Antibody Fv variants against a DUF2726 domain-containing protein

The target, a DUF2726 domain-containing protein from Enterobacterales: MDYQQRNPLTTSEKEFYANLVQLCPPGVVVLSKVKLAELVKPTAESGSDIFYEHIKKILSFTLDFVAYDLNNNYTVAVFDYQEDGVFKEERKSFLTKVFNQSSIRYFCISRVAELYLIDCFKE

The starting Fv, numbered sequentially along each chain: VH: QVQLVQSGAEVKKPGSSVKVSCKASGGTFNDLVMHWVRQAPGQGLEWIGRIDPYYGYTNYNQKFKGRATITADKSTSTAYMELSSLRSEDTAVYYCARMDFDGYPLLDYWGQGTLVTVSS VL: QIQLTQSPSSLSASVGDRVTITCSASSSILFIYWYQQKPGKAPKAWIYYTNKLQSGVPSRFSGSGSGTDYTLTISSLQPEDFATYYCQQFYGLRATFGGGTKVEIK

Backbone model:
Amino acid sequence: MDYQQRNPLTTSEKEFYANLVQLCPPGVVVLSKVKLAELVKPTAESGSDIFYEHIKKILSFTLDFVAYDLNNNYTVAVFDYQEDGVFKEERKSFLTKVFNQSSIRYFCISRVAELYLIDCFKE
Amino acid sequence: QVQLVQSGAEVKKPGSSVKVSCKASGGTFNDLVMHWVRQAPGQGLEWIGRIDPYYGYTNYNQKFKGRATITADKSTSTAYMELSSLRSEDTAVYYCARMDFDGYPLLDYWGQGTLVTVSS
Amino acid sequence: QIQLTQSPSSLSASVGDRVTITCSASSSILFIYWYQQKPGKAPKAWIYYTNKLQSGVPSRFSGSGSGTDYTLTISSLQPEDFATYYCQQFYGLRATFGGGTKVEIK
Repeated sequence: MDYQQRNPLTTSEKEFYANLVQLCPPGVVVLSKVKLAELVKPTAESGSDIFYEHIKKILSFTLDFVAYDLNNNYTVAVFDYQEDGVFKEERKSFLTKVFNQSSIRYFCISRVAELYLIDCFKE
Repeated sequence: QVQLVQSGAEVKKPGSSVKVSCKASGGTFNDLVMHWVRQAPGQGLEWIGRIDPYYGYTNYNQKFKGRATITADKSTSTAYMELSSLRSEDTAVYYCARMDFDGYPLLDYWGQGTLVTVSS
Repeated sequence: QIQLTQSPSSLSASVGDRVTITCSASSSILFIYWYQQKPGKAPKAWIYYTNKLQSGVPSRFSGSGSGTDYTLTISSLQPEDFATYYCQQFYGLRATFGGGTKVEIK
């Protein structure tokens, strides 16, 4: 009785997920609730104090959705979804910086229709 | 309420071009993708392409092989679809269509259609 | 690229009949849209996310399906339901339509 099942996605997140999956071309998959440390790594020298500080930071973030190209082995885009449009400024600022440095596209989305405005998938 | 009003019917000769307009009113033009869909007489719906009027990005059905050009004019809230090297099989009603940004991501708004007739 | 195959291409039925239209996708998808089109008119959005009715759509309409197989059902056909019905989905940024099903009243 120490554990019970929980839903990993809210109702609105399931709607977002379904639209994102339907928009993905073959070979692009959607990953949910991915740690930032799975997509980026520090450039500081391994074992240095700065390296451990950066590692701890990127381990503390969970990303809502990631579109990943299995055929070409790269992250197409990262999506944060907030239905009310209220994004945590510290999170948004940090992730914007990290993804700019790592050349990964990052989108903050408040309405599912915004997915259809983004040209992140080549035809 | 968004309304899409298209230009009038056209009669064209084979080998010529046609440019159909679609003026949006009663909403925001810059936030919504405009799709173009045609329907030949007695036939189904065929997607031609789309434009993101804010960034100007376009995507086309390969069937039209560079014959279709979709543009937008933000200042007049008008999208255009030009089809060149017209053939008789291009005779169709041409529709513009778009999503309701505050609704669900389906084509909720449609223009009245523009009949383009290609005949010798 | 995804293809949507509708069947039948046309059907005739009497008022009060139960009518079922199918849409088969060439590969698995999570949901589909349906549109109603009357002669001489632009299509109207009818059903979204497989089974959710647009505002003003009568409750005799329903949708179902998953994976590759989707259906639109009219539980008791009415004269105003005479129309052609199209399924549609987005693949990437492309809108793909089924071939349509024409419903005629006997």

All structures and binding effects described here are computed predictions, not measurements.

1. Would light-chain Phe31Ile + Phe90Glu be a step backward for this binder? Yes, predicted binding worsens greatly. In the starting parent, Phe31 rests against target Ala18, Asn19 and Gln22, with a backbone hydrogen bond to Gln22, while Phe90 lies against target Tyr116. The variant cannot be placed reliably. Losing aromatic surface and putting a charge beside Tyr116 are both plausible costs, but their effects cannot be separated. The parent stays.

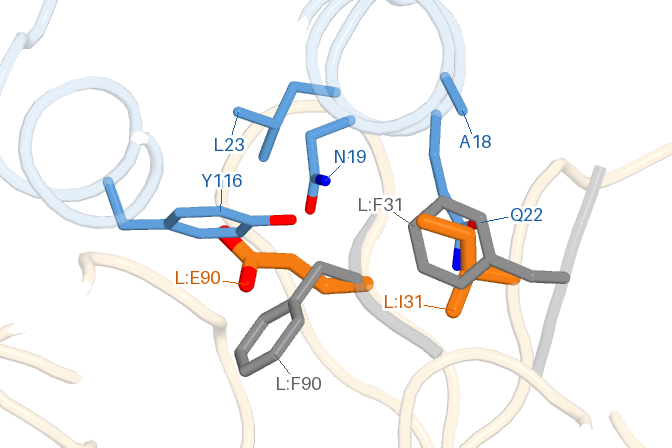
Light-chain Phe31Ile + Phe90Glu, overlaid on the parent's pose near target Ala18, Asn19, Gln22 and Tyr116, with old side chains gray, new ones orange and target residues blue. In every panel, a dashed line is a polar contact in that particular model; the text goes by what most predictions agree on, which may be fewer bonds.

2. Is there any binding penalty from heavy-chain Pro105Val? Yes, a penalty is predicted, and the edit is dropped. Pro105, in CDR-H3, sits against target Val112 and Tyr116, whereas the valine variant has no dependable bound model. Both residues are nonpolar, so the proline's ring shape or its restraint on the loop probably matters.

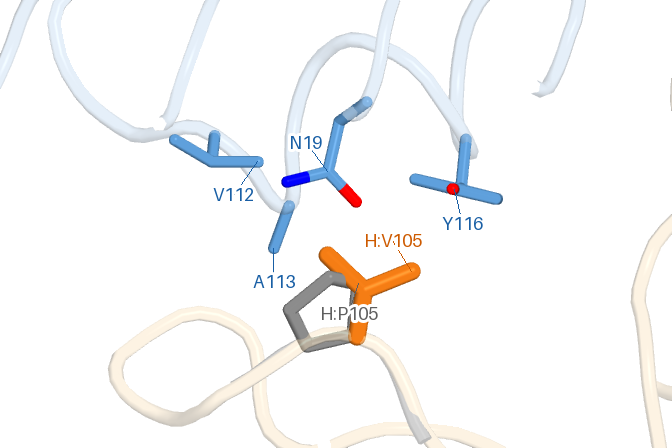
Heavy-chain Pro105Val, with target Asn19, Val112, Ala113 and Tyr116.

3. Is the light-chain Tyr49Arg variant a weaker or stronger partner for the target? Much weaker, by prediction. Tyr49, in CDR-L2, hydrogen-bonds to target Glu15 and Asn19 and also leans on Glu15. Arginine could in principle pair with that glutamate, yet no convincing pose emerges. The site seems to suit a hydroxyl held on a rigid ring better than a flexible positive side chain, and Tyr49 stays.

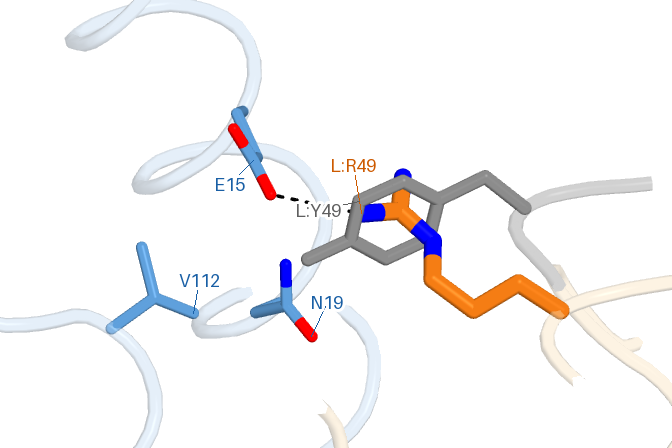
Light-chain Tyr49Arg, with target Glu15, Asn19 and Val112.

4. Would heavy-chain Tyr54Ile set the binder back? No, it is a predicted step forward. Neither residue makes steady contact with the target from this CDR-H2 position at this stage. A backbone hydrogen bond appears between light-chain Phe90 and target Gln22, but the contacts offer no direct explanation for the gain. The Ile54 variant becomes the parent.

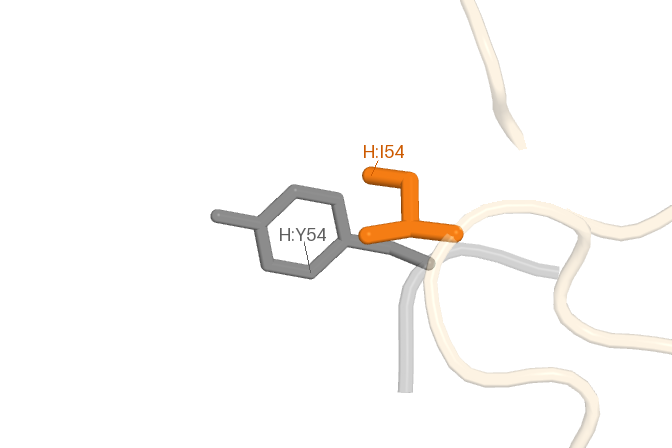
Heavy-chain Tyr54Ile, with no target residue close enough to be drawn.

5. Does heavy-chain Pro105Val + light-chain Tyr49Asn carry a binding penalty? Yes, a large one is computed, and the parent stays. The pair removes both the proline that meets the target's Tyr116 helix and the tyrosine that meets its Glu15 helix, leaving the bound arrangement uncertain. Pro105Val is already unfavorable alone in trial 2. Asparagine can form hydrogen bonds but may lack tyrosine's reach and surface, although its share of the loss is unknown.

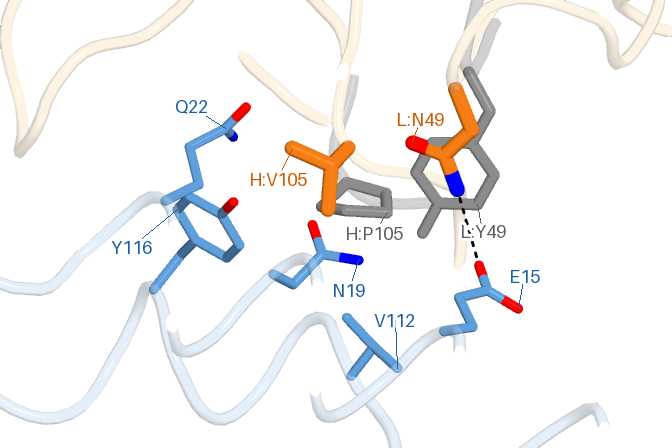
Heavy-chain Pro105Val + light-chain Tyr49Asn, with target Glu15, Asn19, Val112 and Tyr116.

6. Does heavy-chain Leu32Phe + Phe101Asn make a weaker or stronger partner? Weaker, the prediction suggests, so neither edit is kept. In the parent, Leu32 of CDR-H1 touches target Leu117, and Phe101 of CDR-H3 lies against target Arg111 and Glu114. The variant gives no trustworthy pose. A bulkier residue at 32 could crowd Leu117, or a small polar residue at 101 could give up useful packing.

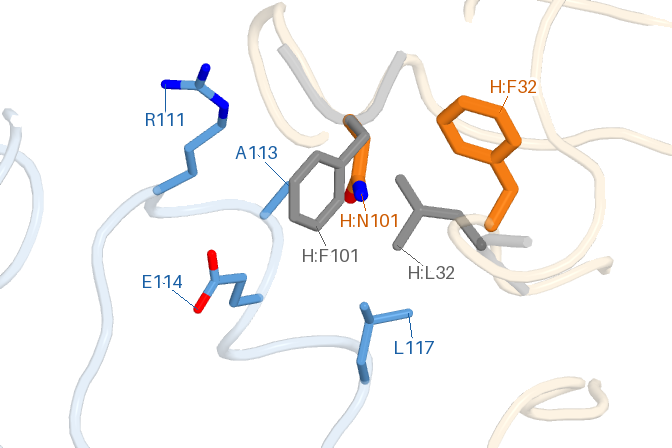
Heavy-chain Leu32Phe + Phe101Asn, with target Arg111, Ala113, Glu114 and Leu117.

7. Would heavy-chain Phe101His + light-chain Gln89Ser be a step backward? No, predicted binding more or less stands still. Where Phe101 presses on target Arg111 and Glu114, histidine only grazes these and nearby Ala113 and Leu117. In CDR-L3, Ser89 hydrogen-bonds to target Gln22, as Gln89 does. The phenyl ring at 101 therefore seems dispensable, unless the edits offset each other. The parent is unchanged.

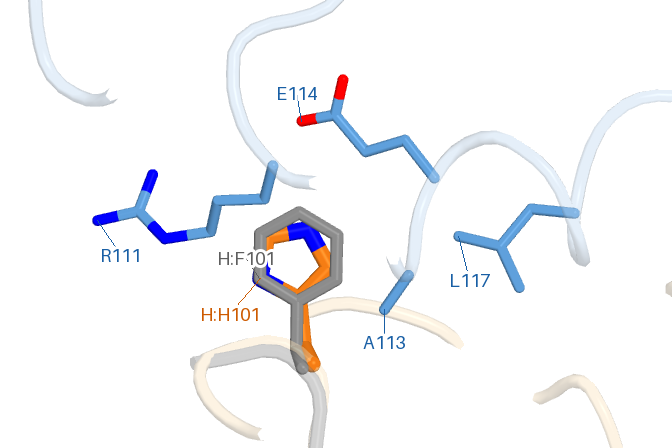
Heavy-chain Phe101His, with target Arg111, Ala113, Glu114 and Leu117.

8. Any binding penalty from heavy-chain Asp102Arg? None; the prediction is a bonus, and this variant becomes the parent. Asp102 forms a salt bridge with target Arg111, whereas Arg102 lies against that residue and makes a backbone hydrogen bond with it. Heavy-chain Phe101 and Pro105 gain contact with target Ala113 while leaving Arg111 and Val112, respectively, and heavy-chain Pro53 reaches target Leu117. This resettling may outweigh the lost salt bridge and the closeness of like charges.

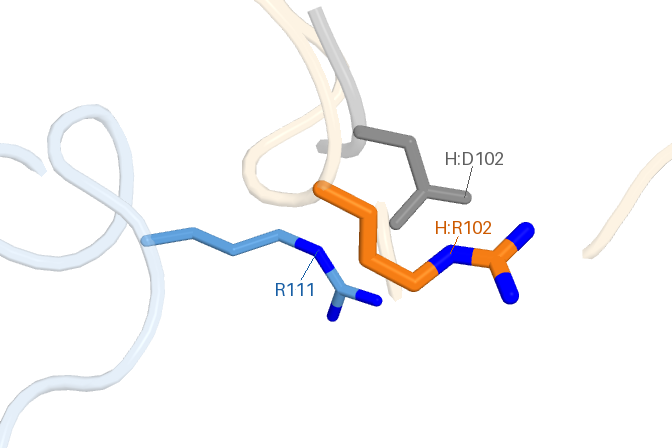
Heavy-chain Asp102Arg, with target Arg111.

9. Is the heavy-chain Phe101Tyr + light-chain Leu93Trp variant a weaker or stronger partner? Weaker, as modelled, and the parent stays. Leu93 of CDR-L3 touches target Tyr116 and Asp119; tryptophan spreads over target Leu23, Tyr116, Ile118 and Phe121 and hydrogen-bonds to the Ile118 backbone. Tyr101, however, keeps target Leu117 but loses Ala113 and Glu114, and heavy-chain Val33 replaces Pro53 against Leu117. Either edit could be responsible, and a broader footprint at one position does not ensure a better design.

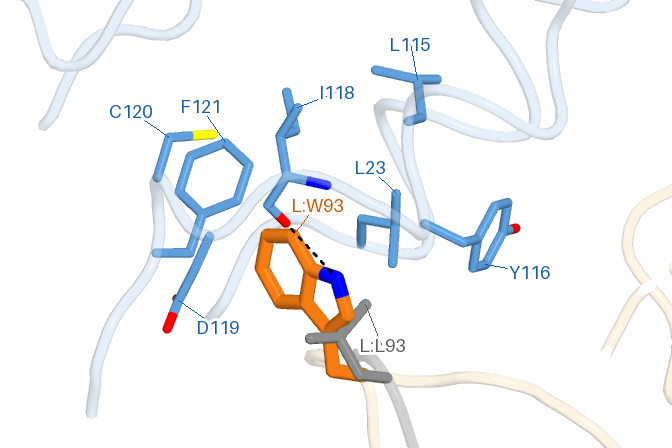
Light-chain Leu93Trp, with target Leu23, Tyr116, Ile118, Asp119 and Phe121.

10. Would heavy-chain Val33Ile + Phe101Val lose ground? No, predicted binding improves, and both edits pass into the parent. Val33 of CDR-H1 only brushes target Tyr116 and Leu117, while the longer isoleucine settles against both. Val101 retains the phenylalanine's contacts with target Ala113, Glu114 and Leu117, although light-chain Tyr49 loses its hydrogen bond to target Glu15. Closer nonpolar packing is a likely reason for the gain, but the credit belongs to the pair.

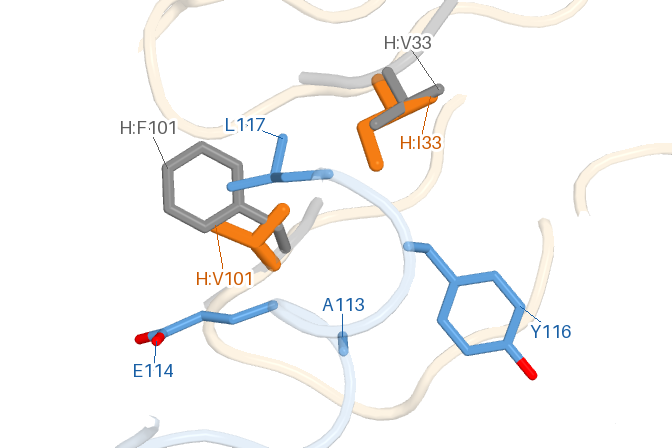
Heavy-chain Val33Ile + Phe101Val, with target Ala113, Glu114, Tyr116 and Leu117.

11. Is there a binding cost to heavy-chain Met99Val + light-chain Tyr91Asn? Yes, a cost is predicted, and the pair is dropped. Met99 of CDR-H3 reaches target Tyr116, but the shorter valine makes no lasting contact. Position 91 of CDR-L3 stays marginal, skimming target Pro26 as tyrosine and Glu123 as asparagine. Light-chain Tyr49 regains its hydrogen bond to target Glu15. The lost methionine packing is the likelier cause, though it is not tested alone.

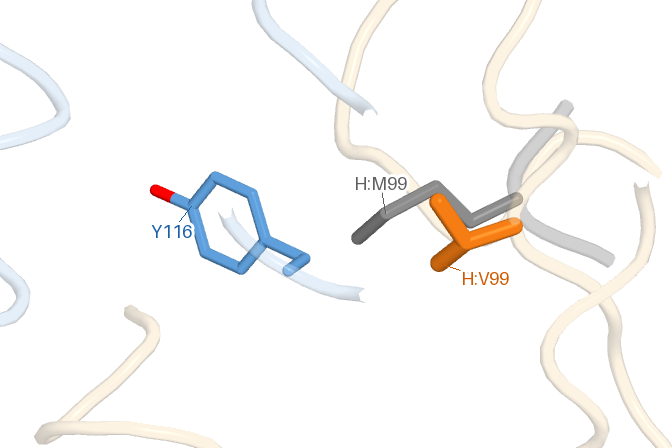
Heavy-chain Met99Val, with target Tyr116.

12. Does heavy-chain Arg102Ile give a weaker or stronger partner? Far weaker, according to the prediction, so the parent stays. Arg102 has a backbone hydrogen bond with target Arg111, and the isoleucine variant cannot be positioned with confidence. Since both aspartate and arginine engage Arg111, this position may need a polar side chain, or its loop may tolerate branching near the backbone poorly.

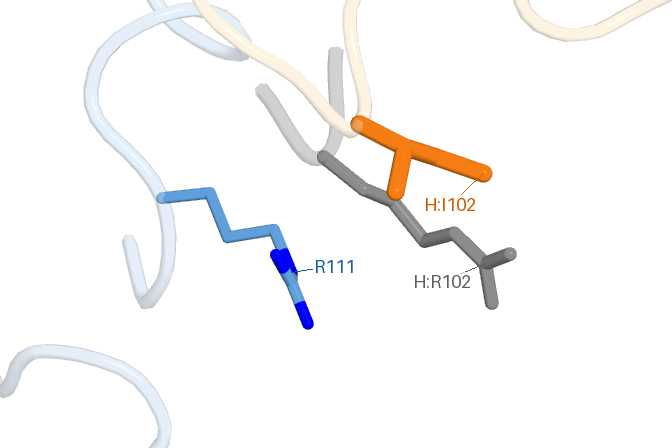
Heavy-chain Arg102Ile, with target Arg111.

13. Would heavy-chain Asn59Thr + Tyr104Trp be a step backward? No, computed binding stays about level, and neither edit is kept. In CDR-H2, Thr59 gives up the asparagine's faint contact with target Asp119 and Lys122. In CDR-H3, Tyr104 only grazes target Glu15 and Ala113, whereas tryptophan rests on Glu15 and Val112. Heavy-chain Gly103 gains a backbone hydrogen bond with target Ala113, and light-chain Lys52 a salt bridge with target Glu15. However, heavy-chain Val101 leaves target Ala113 and Glu114, and light-chain Tyr49 loses its bond to target Asn19. Gains and losses appear to cancel.

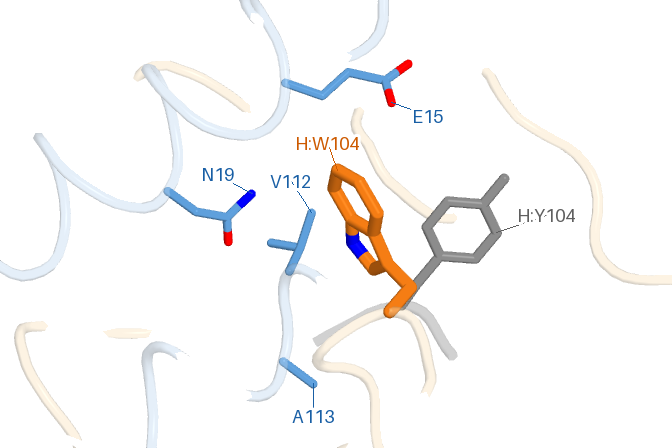
Heavy-chain Tyr104Trp, with target Glu15, Asn19, Val112 and Ala113.

14. Any binding penalty from heavy-chain Val101Leu + Arg102Asp? None; a gain is predicted, and this variant becomes the parent. Leu101 keeps the valine's contacts with target Ala113, Glu114 and Leu117 and extends to Arg111. Asp102 trades the backbone hydrogen bond for a salt bridge with Arg111, which heavy-chain Asp31 now also pairs with. Heavy-chain Arg50 gains a hydrogen bond to the backbone of target Leu117, and heavy-chain Tyr57 meets target Ile118. Given trial 8, the preferred charge at 102 may depend on its neighbors, or leucine may supply the whole gain.

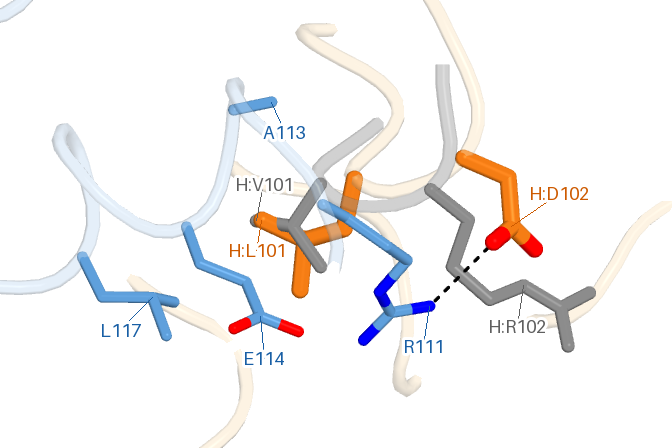
Heavy-chain Val101Leu + Arg102Asp, with target Arg111, Ala113, Glu114 and Leu117.

15. Is the light-chain Phe31Tyr + Phe90Tyr variant a weaker or stronger partner? Much weaker, the model indicates, and the parent stays. Phe31 covers target Ala18, Asn19 and Gln22, while Phe90 lies against target Tyr116 and has a backbone hydrogen bond with Gln22. Each edit adds only a hydroxyl, yet no reliable pose results. At least one ring may sit where a hydroxyl finds too little room or no bonding partner.

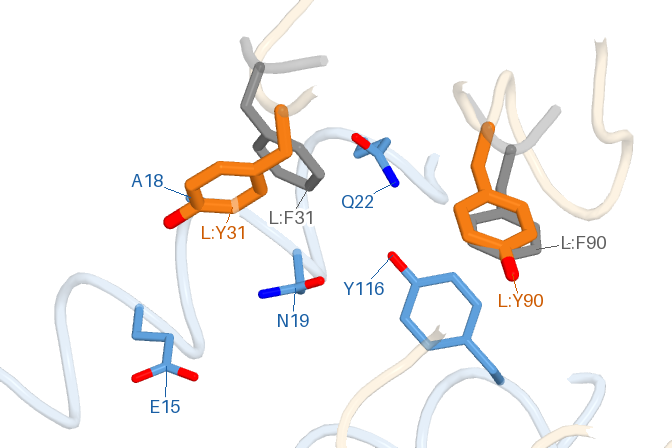
Light-chain Phe31Tyr + Phe90Tyr, with target Ala18, Asn19, Gln22 and Tyr116.

The best design overall comes from trial 14 and is predicted to bind far better than the start. It carries heavy-chain Val33Ile + Tyr54Ile + Phe101Leu, with position 102 back at aspartate.

Its sequence: VH: QVQLVQSGAEVKKPGSSVKVSCKASGGTFNDLIMHWVRQAPGQGLEWIGRIDPIYGYTNYNQKFKGRATITADKSTSTAYMELSSLRSEDTAVYYCARMDLDGYPLLDYWGQGTLVTVSS VL: QIQLTQSPSSLSASVGDRVTITCSASSSILFIYWYQQKPGKAPKAWIYYTNKLQSGVPSRFSGSGSGTDYTLTISSLQPEDFATYYCQQFYGLRATFGGGTKVEIK

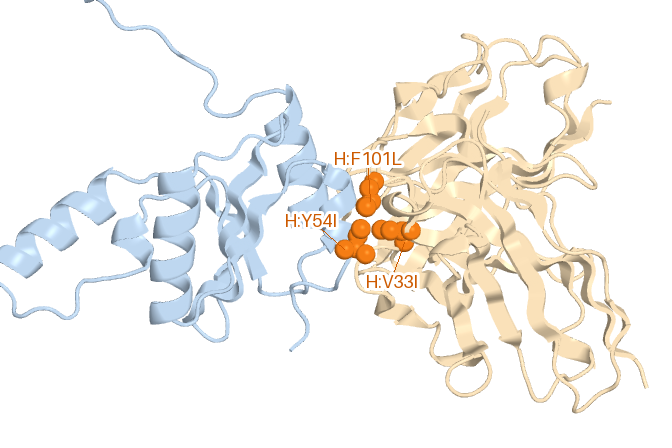
The final complex, with the target pale blue, the binder pale orange and the side chains that differ from the start as orange spheres.

The predictions favor nonpolar packing around target Tyr116 and Leu117. Heavy-chain Ile33, Met99, Leu101 and Pro105 supply it, together with light-chain Phe90 and Leu93, and heavy-chain Ile54 also reaches Leu117 in the final model. Heavy-chain Arg50 adds hydrogen bonds to the target backbone there. Aliphatic residues at heavy-chain 101 accompany gains, though always alongside another edit. Beside target Arg111, heavy-chain 102 does well with a charged side chain, aspartate in the best design. On the target helix spanning Glu15 to Gln22, the favored partners are the ring of light-chain Phe31 and the hydrogen-bonding light-chain Tyr49.

The predictions argue against isoleucine at heavy-chain 102, valine at heavy-chain 105 and arginine at light-chain 49. On the less direct evidence of paired edits, they also discourage shortening heavy-chain Met99 and replacing light-chain Phe31 and Phe90, even with tyrosine.